The surface this nanobody covers on the bacterial fatty acid metabolism regulator protein is made mostly of helices, with a polar loop running beside them. It offers a binder a mixture of greasy side chains, charged groups and exposed backbone.

The target's sequence is: MARPKSEEKRNTLLSVATKVFARNGLTASTSSITTEAGMAAGTLFIYFKGKDELLNALYVEIKKDLAEAMLRDYRDNSSAEEAMKHVWNNYIDWGIQNPDSLAVLHKLKVWEGLKPEIPEETAKRLCQLQTLTETAIAGGALKDIPYEFMLALFSAQTETVMQFIKQDPDKAELYKERGFELFWTGVNKTDRQHTN

The starting nanobody's sequence is: QVQLQESGGGLVQAGGSLRLSCAASGTTISIYAMGWYRQAPGKERELVAGITPEGLKLYADSVKSRFTISRDNAKNTVYLQMNSLKPEDTAVYYCAALEPGRSKYDYWGQGTQVTVSS

Here is the predicted structure of the unmutated complex.
């Protein structure tokens, strides 16, 4: 459906807010956002009841964008390793292309006011990745590690790879490949015969 | 209460094909990730194939390109097409349903025997 003109202004505010919060932290004022967006000072409150609502809406938009990126071009004939490598590469590419979104996402995750109301479509997209991971764990392809802990390890290691790529872009494929090899060795469930 | 019923198992010669079906009752499976598992005597149960509610698929390396999982949500049924069967595919095959947000399968079928003769 065609997007209303008011939706375009809302998206502009979210985009500018991403830049402002990445640069100045979550304490940045709403007036600095409207000023940078080229809008009147009260315009933000047409779309958001206050800063907390803005921050929660921003979290939802970043998560939606990330969810669409991580599974883009997923191949149906994948093993658990191939699926994880696909997600690994896509997340790294997204983080390199969206450094402000990544920085803001990290600030929001530890913010005490985070109470997102995630739309059903977005929740389904976010759940696909978790469901795929849980299927792999339950199926014995991955070590029995709590999902949230595995996600934290994945995030830390991919973001380390992103940092190295930013400093040395010519070696991007090397860092992605070697980083994945180390991660996968740590989380995959190696078949072992055991004796009781 | 959710019930899963497998069918389509049997005896088949190596190189042959079978198609397993898993009919669900008591709930719609549209929101569940579904899986086919197998267990040979003396071995641990292992994932053969999984499919998410949106149709993303995973396979064990040993069956990749030979087996195909699919779902028909209108019929509340999941399938496993098994081609180029080998004696090591001999096992009891189970259908399972994974509730969203869980990492442990909540519902299991009774199993159907697949025997591949050399």
């Amino acid at each position: 459906m065609a997007r209303p003109k008011s939706e375009e202004k809302r998206n502009t505010l979210l985009s500018v807010a991403t830049k402002v919060f990445a640069r100045n932290g979550l304490t940045a004022s709403t007036s600095s956002i409207t000023t940078e967006a080229g809008m009147a000072a009260g315009t933000l409150f047409i779309y958001f009841k206050g800063k907390d609502e803005l921050l929660n809406a921003l979290y939802v938009e970043i998560k939606k964008d990330l969810a669409e990126a991580m599974l883009r071009d997923y191949r149906d004939n994948s093993s658990a390793e191939e699926a994880m490598k696909h997600v690994w590469n896509n997340y790294i590419d997204w983080g390199i292309q969206n450094p402000d979104s990544l920085a803001v996402l990290h600030k929001l995750k530890v913010w005490e006011g985070l109470k997102p109301e995630i739309p059903e479509e977005t929740a389904k997209r976010l759940c696909q990745l978790q469901t795929l991971t849980e299927t792999a764990i339950a199926g014995g392809a991955l070590k029995d590690i709590p999902y949230e802990f595995m996600l934290a390890l994945f995030s830390a290691q991919t973001e380390t790879v992103m940092q190295f790529i930013k400093q040395d872009p010519d070696k991007a494929e090397l860092y992605k490949e070697r980083g994945f090899e180390l991660f996968w060795t740590g989380v995959n469930k190696t078949d072992r015969q055991h004796t009781n | 209460q959710v019930q899963l019923q497998e069918s389509g198992g049997g005896l088949v010669q190596a190189g042959g094909s079978l198609r397993l079906s898993c009919a669900a009752s008591g709930t719609t499976i549209s929101i569940y990730a579904m899986g086919w598992y197998r267990q040979a005597p003396g071995k641990e149960r292992e994932l053969v194939a999984g499919i998410t509610p949106e149709g993303l698929k995973l396979y064990a390396d040993s069956v990749k390109s030979r087996f195909t999982i699919s779902r028909d949500n209108a019929k509340n049924t999941v399938y496993l097409q098994m081609n180029s069967l080998k004696p090591e595919d001999t096992a009891v095959y189970y259908c399972a349903a994974l509730e969203p947000g869980r990492s442990k399968y909540d519902y299991w079928g009774q199993g159907t025997q697949v025997t591949v003769s050399s």

Residues are numbered sequentially along each chain, without an antibody numbering scheme. Every structure and every shift in binding here comes from computation, not experiment. Substitutions are always in the binder, and each mutant is built on and compared with the best design so far, the baseline.

Binder L56, in CDR2, rests against the target's L71, Y74 and Q128. Does L56W raise predicted binding? It doesn't; it lowers it sharply. The mutant cannot be placed on the target with confidence, so there are no new contacts to read. Tryptophan is hydrophobic enough for such neighbours, but its double ring is probably too large for the space. Leucine stays.

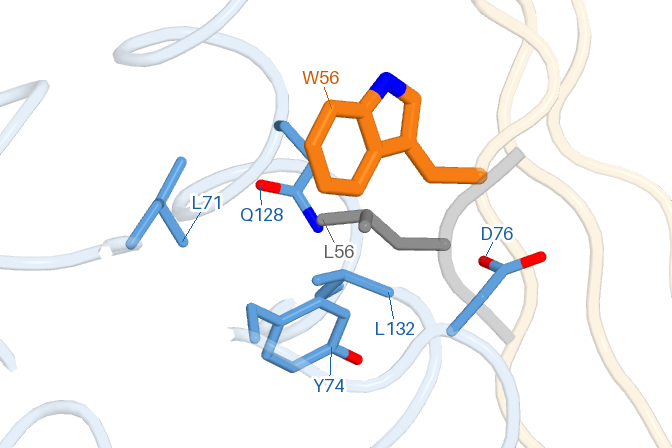
L56W is shown with the old side chain in gray, the new one in orange, and target residues L71, Y74, D76, Q128 and L132 in blue. Only one of the repeated predictions is pictured each time, with dashes for its possible hydrogen bonds; the description keeps to bonds found in a majority of the models.

Nearby, binder L58 lies on the target's L132 and T135. If we dropped L58Q from the panel, would we miss a better predicted binder? No, modelled binding declines. Glutamine still touches target L132 and forms a hydrogen bond to its backbone, but it loses T135. The new bond apparently does not repay the cost of putting a polar amide where a greasy side chain sat.

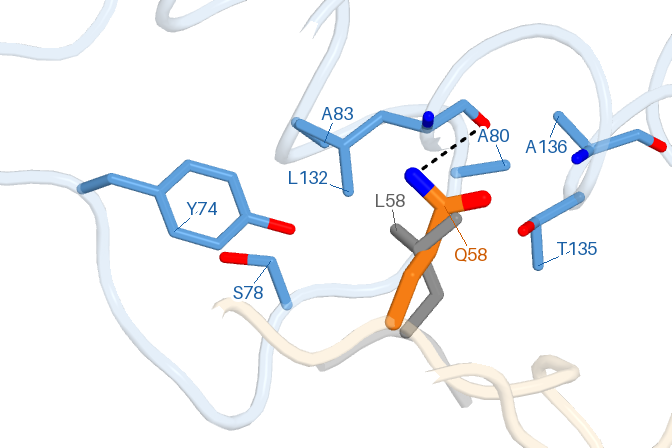
L58Q is shown among target residues including Y74, A80, L132, T135 and A136.

In CDR3, binder P100 has no lasting contact with the target. Does the P100S mutant retain, exceed or fall short of the baseline's binding? It is predicted to exceed it, and P100S is carried forward. The serine only grazes target E134, while elsewhere binder D61 gains a hydrogen bond to target S79. Proline restricts the backbone, so removing it may let the loop settle more comfortably, though the local contact explains little.

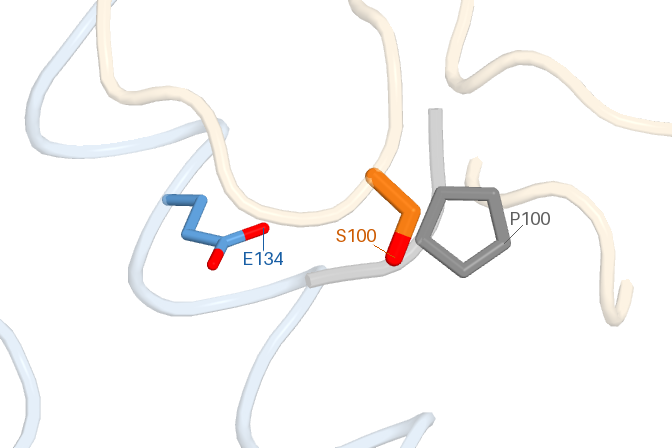
P100S is shown beside target E134.

In this baseline, binder L56 touches target Y74, Q128 and L132, and binder L58 touches target L132 and A136. Does L56K+L58N weaken or strengthen the association? It greatly weakens the computed association, and no reliable bound arrangement emerges. A charge and an amide replace two leucines on a largely hydrophobic patch, which plausibly makes them costly to bury. We cannot divide the blame between the substitutions.

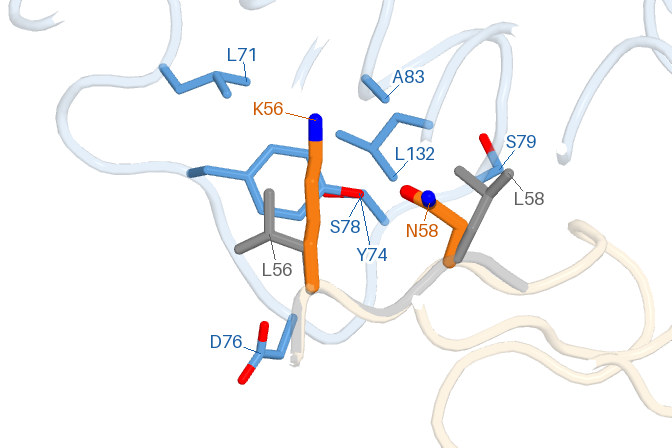
L56K+L58N is laid onto the earlier design's pose, near target residues including L71, Y74, S78 and L132.

Binder L56 therefore still sits against target Y74, Q128 and L132. Can you say whether L56F raises binding? On this baseline it lowers predicted binding, and leucine is kept. Phenylalanine holds the same neighbours and adds target L71, and binder D61 no longer lies near the like charge of target E82. Both changes look helpful, so the contacts do not explain the decline.

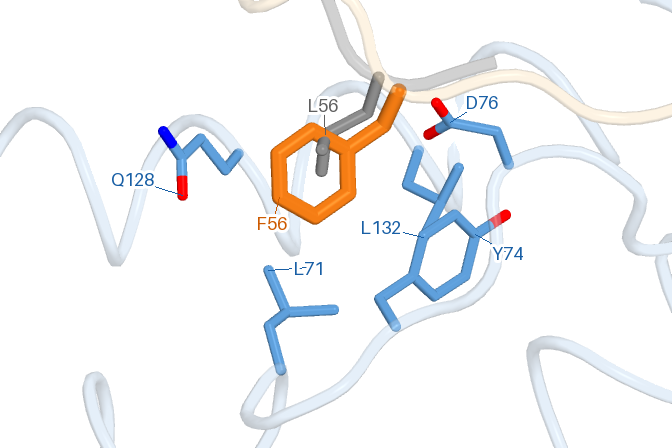
L56F is shown with target L71, Y74, D76, Q128 and L132.

Binder Y59, in CDR2, leans on N77 in the target's loop and shares a backbone-to-backbone hydrogen bond with target S78. Suppose we leave out Y59L: do we lose a better binder? No, binding is expected to fall. Leucine preserves both interactions, but the hydrogen bond from binder D61 to target S79 disappears. Perhaps a flat ring seats this stretch against the loop better than a branched side chain does.

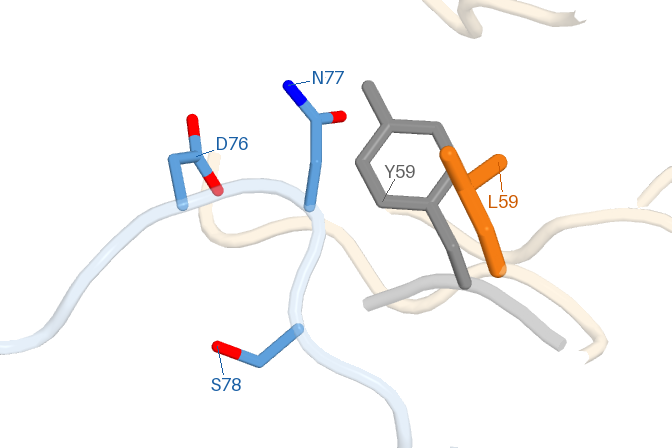
Y59L is shown against target D76, N77 and S78.

Binder K57, in CDR2, touches target D76 and makes a backbone hydrogen bond to target Y74, while binder Y105, in CDR3, rests on target A138. Does K57R+Y105P match the baseline, surpass it or fall below it? It surpasses it in predicted binding, and both substitutions are kept. Arginine holds the lysine's contacts and adds a salt bridge to D76; proline still meets A138. A hydrogen bond from binder Y37 to the backbone of target G139 is lost. The salt bridge is an appealing explanation, but with the substitutions arriving together, neither can claim the gain.

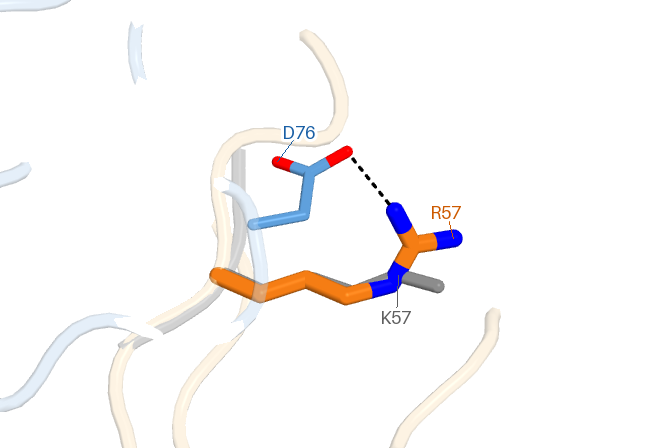
K57R is shown with target D76.

In CDR1, binder A33 only brushes the target's T131 and T135. Does A33T tighten or loosen the association? It loosens it in the prediction. Threonine makes fuller contact with T135, so more contact is not automatically an advantage. The likely trouble is room: a larger side chain here may hold the binder slightly off the helix.

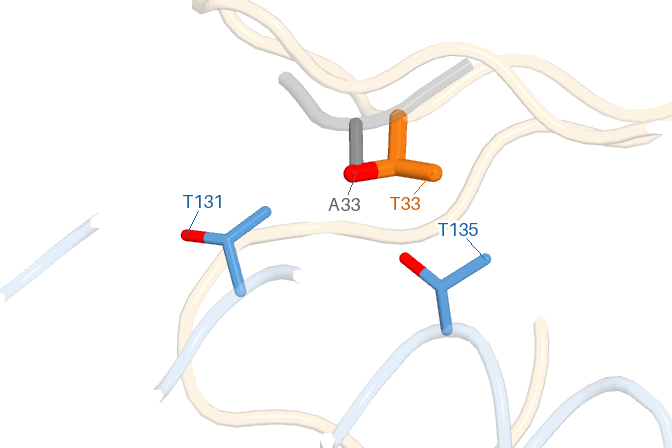
A33T is shown facing target T131 and T135.

Binder E54, in CDR2, lies against target Q128. Does E54L raise binding? It does, by prediction, and it joins the baseline. Leucine touches both K124 and Q128 on the target, and a backbone hydrogen bond to Q128 appears. Lysine and glutamine have polar tips, but their stems are hydrocarbon, and leucine probably covers those stems better than a charged glutamate can.

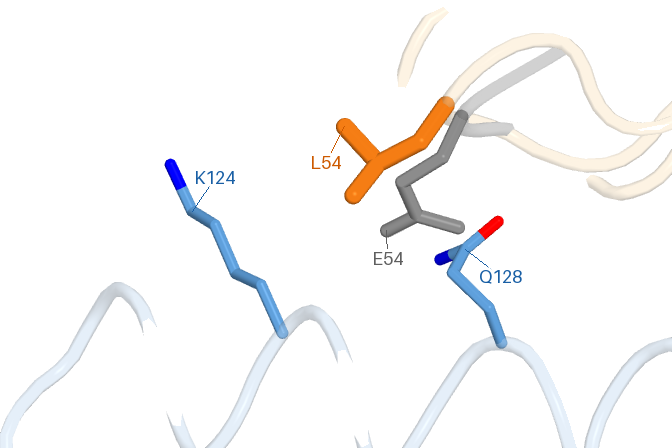
E54L is shown alongside target K124 and Q128.

Return to binder Y59, with its side chain on target N77 and its backbone bonded to target S78. Would skipping Y59D cost us a better binder? No, computed binding declines. Aspartate keeps both interactions, and binder D61 is no longer close to the like-charged target E82, so the contacts offer no clear cause. A short acid may simply be a poor stand-in for the broad face of a ring.

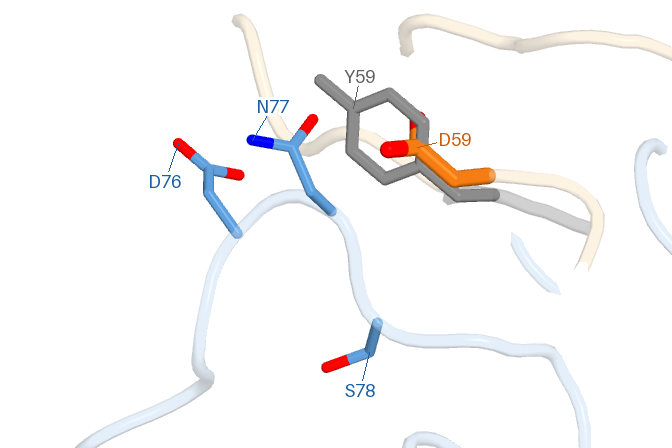
Y59D is shown with target D76, N77 and S78.

Binder A33 is still only just in reach of target T131 and T135. Does A33Y retain, exceed or fall short of the baseline's binding? Its predicted binding falls far short, and the mutant has no dependable placement on the target. Taken with the threonine result, this suggests a size limit, since the larger replacement does the greater harm.

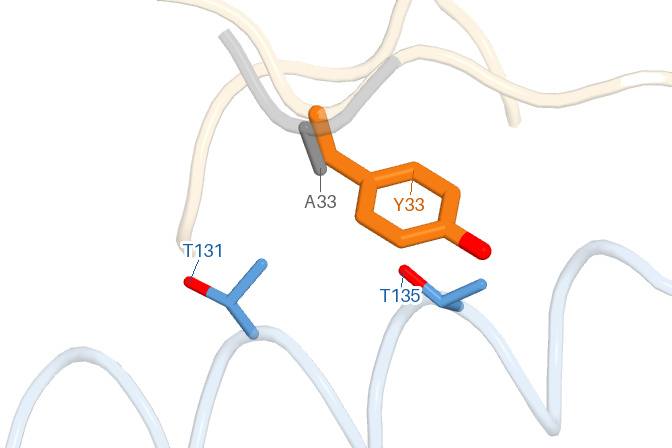
A33Y is shown next to target T131 and T135.

Y59W enlarges the binder's ring where tyrosine meets target N77 and the backbone pairs with target S78. Does it weaken or strengthen the association? It weakens the modelled association severely. Tryptophan keeps those interactions and even reaches target D76, so the loss cannot be read from the contacts. Being aromatic is evidently not enough, and the double ring may be awkward to accommodate beside this loop.

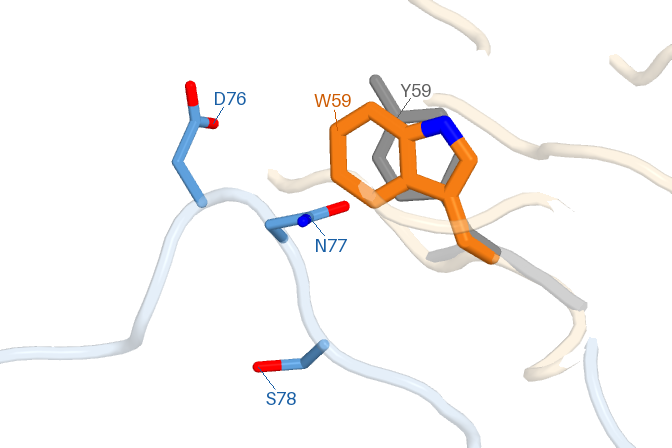
Y59W is shown beside target D76, N77 and S78.

Binder T52, in CDR2, hydrogen-bonds to target Q128 and nestles against target T131 and L132. Would you say T52H raises binding? It doesn't; predicted binding drops steeply, leaving no trustworthy complex to inspect. Threonine supplies a hydroxyl and a methyl group in very little space, and a histidine ring probably cannot fit so close to the helix.

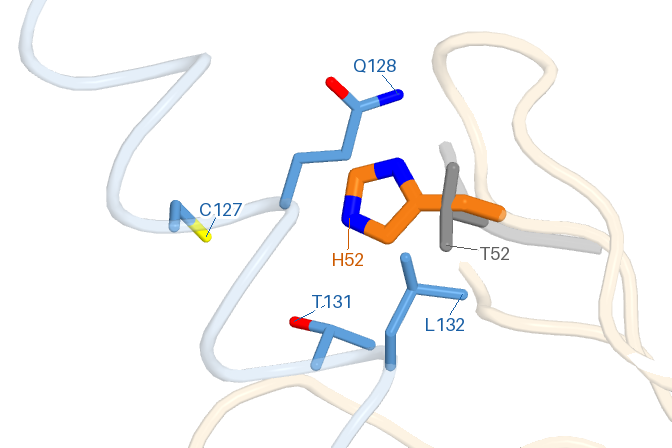
T52H is shown with target C127, Q128, T131 and L132.

Y59F removes the hydroxyl from the binder tyrosine that contacts target N77 and S78. If we struck it from the panel, would a better binder slip past us? No, it is predicted to bind about the same, and tyrosine stays. Phenylalanine reproduces the contact with N77 and the backbone bond to S78. The hydroxyl thus seems dispensable, and comparison with leucine, aspartate and tryptophan points to a single aromatic ring as the useful feature.

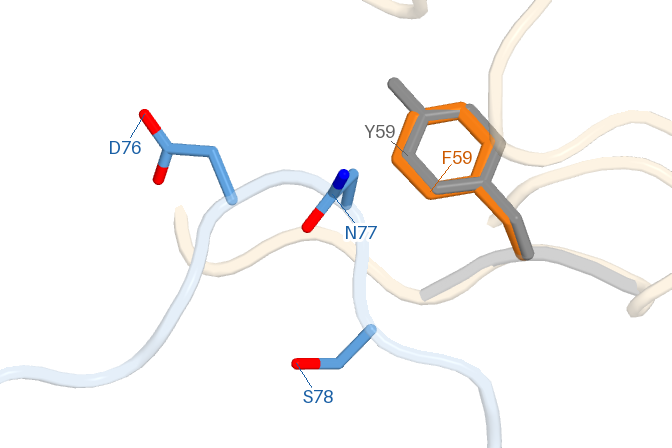
Y59F is shown near target D76, N77 and S78.

Binder R57 now makes backbone hydrogen bonds to target Y74 and D76, and it lies against D76 in a salt bridge. Does R57A equal, beat or trail the baseline? It roughly equals it in computed binding, and arginine stays. Alanine keeps only the backbone bond to Y74. Elsewhere, binder P105 leaves target A138, and binder D61 is no longer near the like charge of target E82. The salt bridge appears to be worth little overall, which cautions against crediting it with the gain from K57R+Y105P.

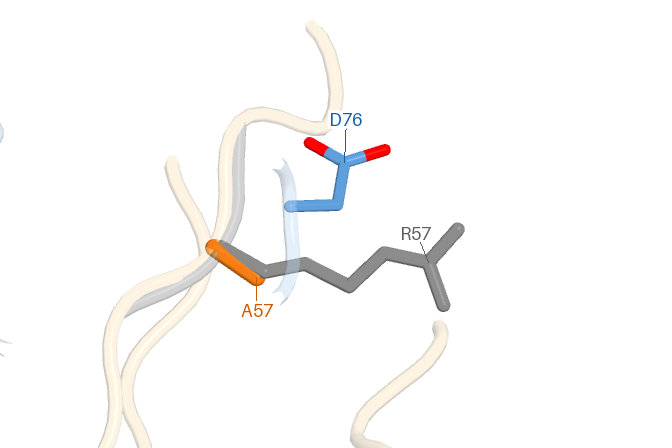
R57A is shown opposite target D76.

In the present baseline, binder L56 is surrounded by target L71, Y74, Q128 and L132. Does L56F, made in this setting, weaken or strengthen the association? It strengthens the predicted association and is carried forward. Phenylalanine touches the same residues as leucine, and binder P105 loses its contact with target A138, so the contacts do not account for the gain. Since this same substitution lowered predicted binding, the baseline has acquired K57R+Y105P and E54L. These may seat CDR2 a little differently and let the ring fit, although we cannot tell which of them matters.

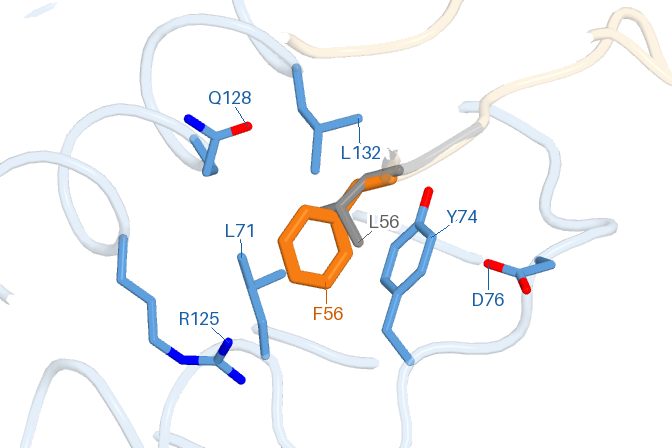
L56F is shown among target L71, Y74, D76, R125, Q128 and L132.

The best design overall is this mutant, which carries E54L+L56F+K57R+P100S+Y105P. It is predicted to bind far better than the starting nanobody, and its interface is modelled with confidence.

Its sequence is: QVQLQESGGGLVQAGGSLRLSCAASGTTISIYAMGWYRQAPGKERELVAGITPLGFRLYADSVKSRFTISRDNAKNTVYLQMNSLKPEDTAVYYCAALESGRSKPDYWGQGTQVTVSS

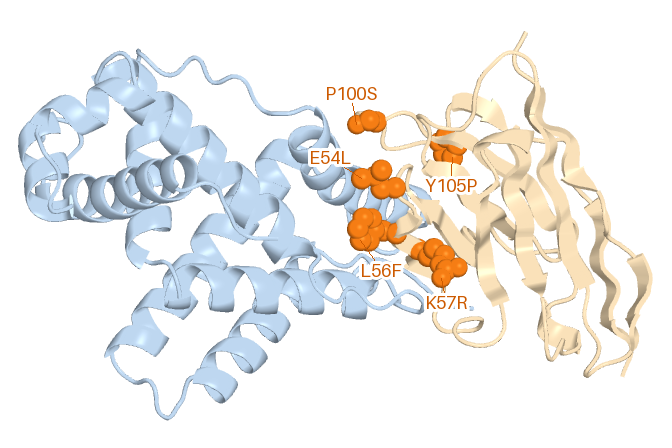
The whole final complex is shown with the target in pale blue, the binder in pale orange, and the side chains that differ from the start as orange spheres.

What, then, does this target want from a binder? The predictions favor an interface carried by CDR2, with hydrophobic side chains of the proper size facing the helices. At binder position 52 they favor a compact threonine, bonded to target Q128, and at 54 a leucine lying along target K124 and Q128. Binder position 56 takes leucine or phenylalanine against target L71, Y74, Q128 and L132, with phenylalanine ahead only in the later background. At binder position 58, leucine is preferred to glutamine, and in the final complex it meets target S79, A80, T135 and A136.

Along the target's loop, the favored designs use backbone hydrogen bonds from binder positions 57 and 59 to target Y74 and S78. Arginine and alanine serve about equally at 57, whereas 59 does best with tyrosine or phenylalanine. In the binder's CDR3, serine is favored over proline at 100. The final model also has binder L98 and G101 meeting target E134, and binder S103 meeting target I137 and D144. From the binder's framework, L47 rests on target T135 and G139, and K64 forms a salt bridge with target E82. These supporting positions are not varied, so their worth is untested.

The predictions argue against tryptophan at binder positions 56 and 59, histidine at 52, leucine or aspartate at 59, growth beyond alanine at 33, and polar replacements for the hydrophobic pair at 56 and 58. They also favor giving a plausible substitution another look once its neighbours have changed.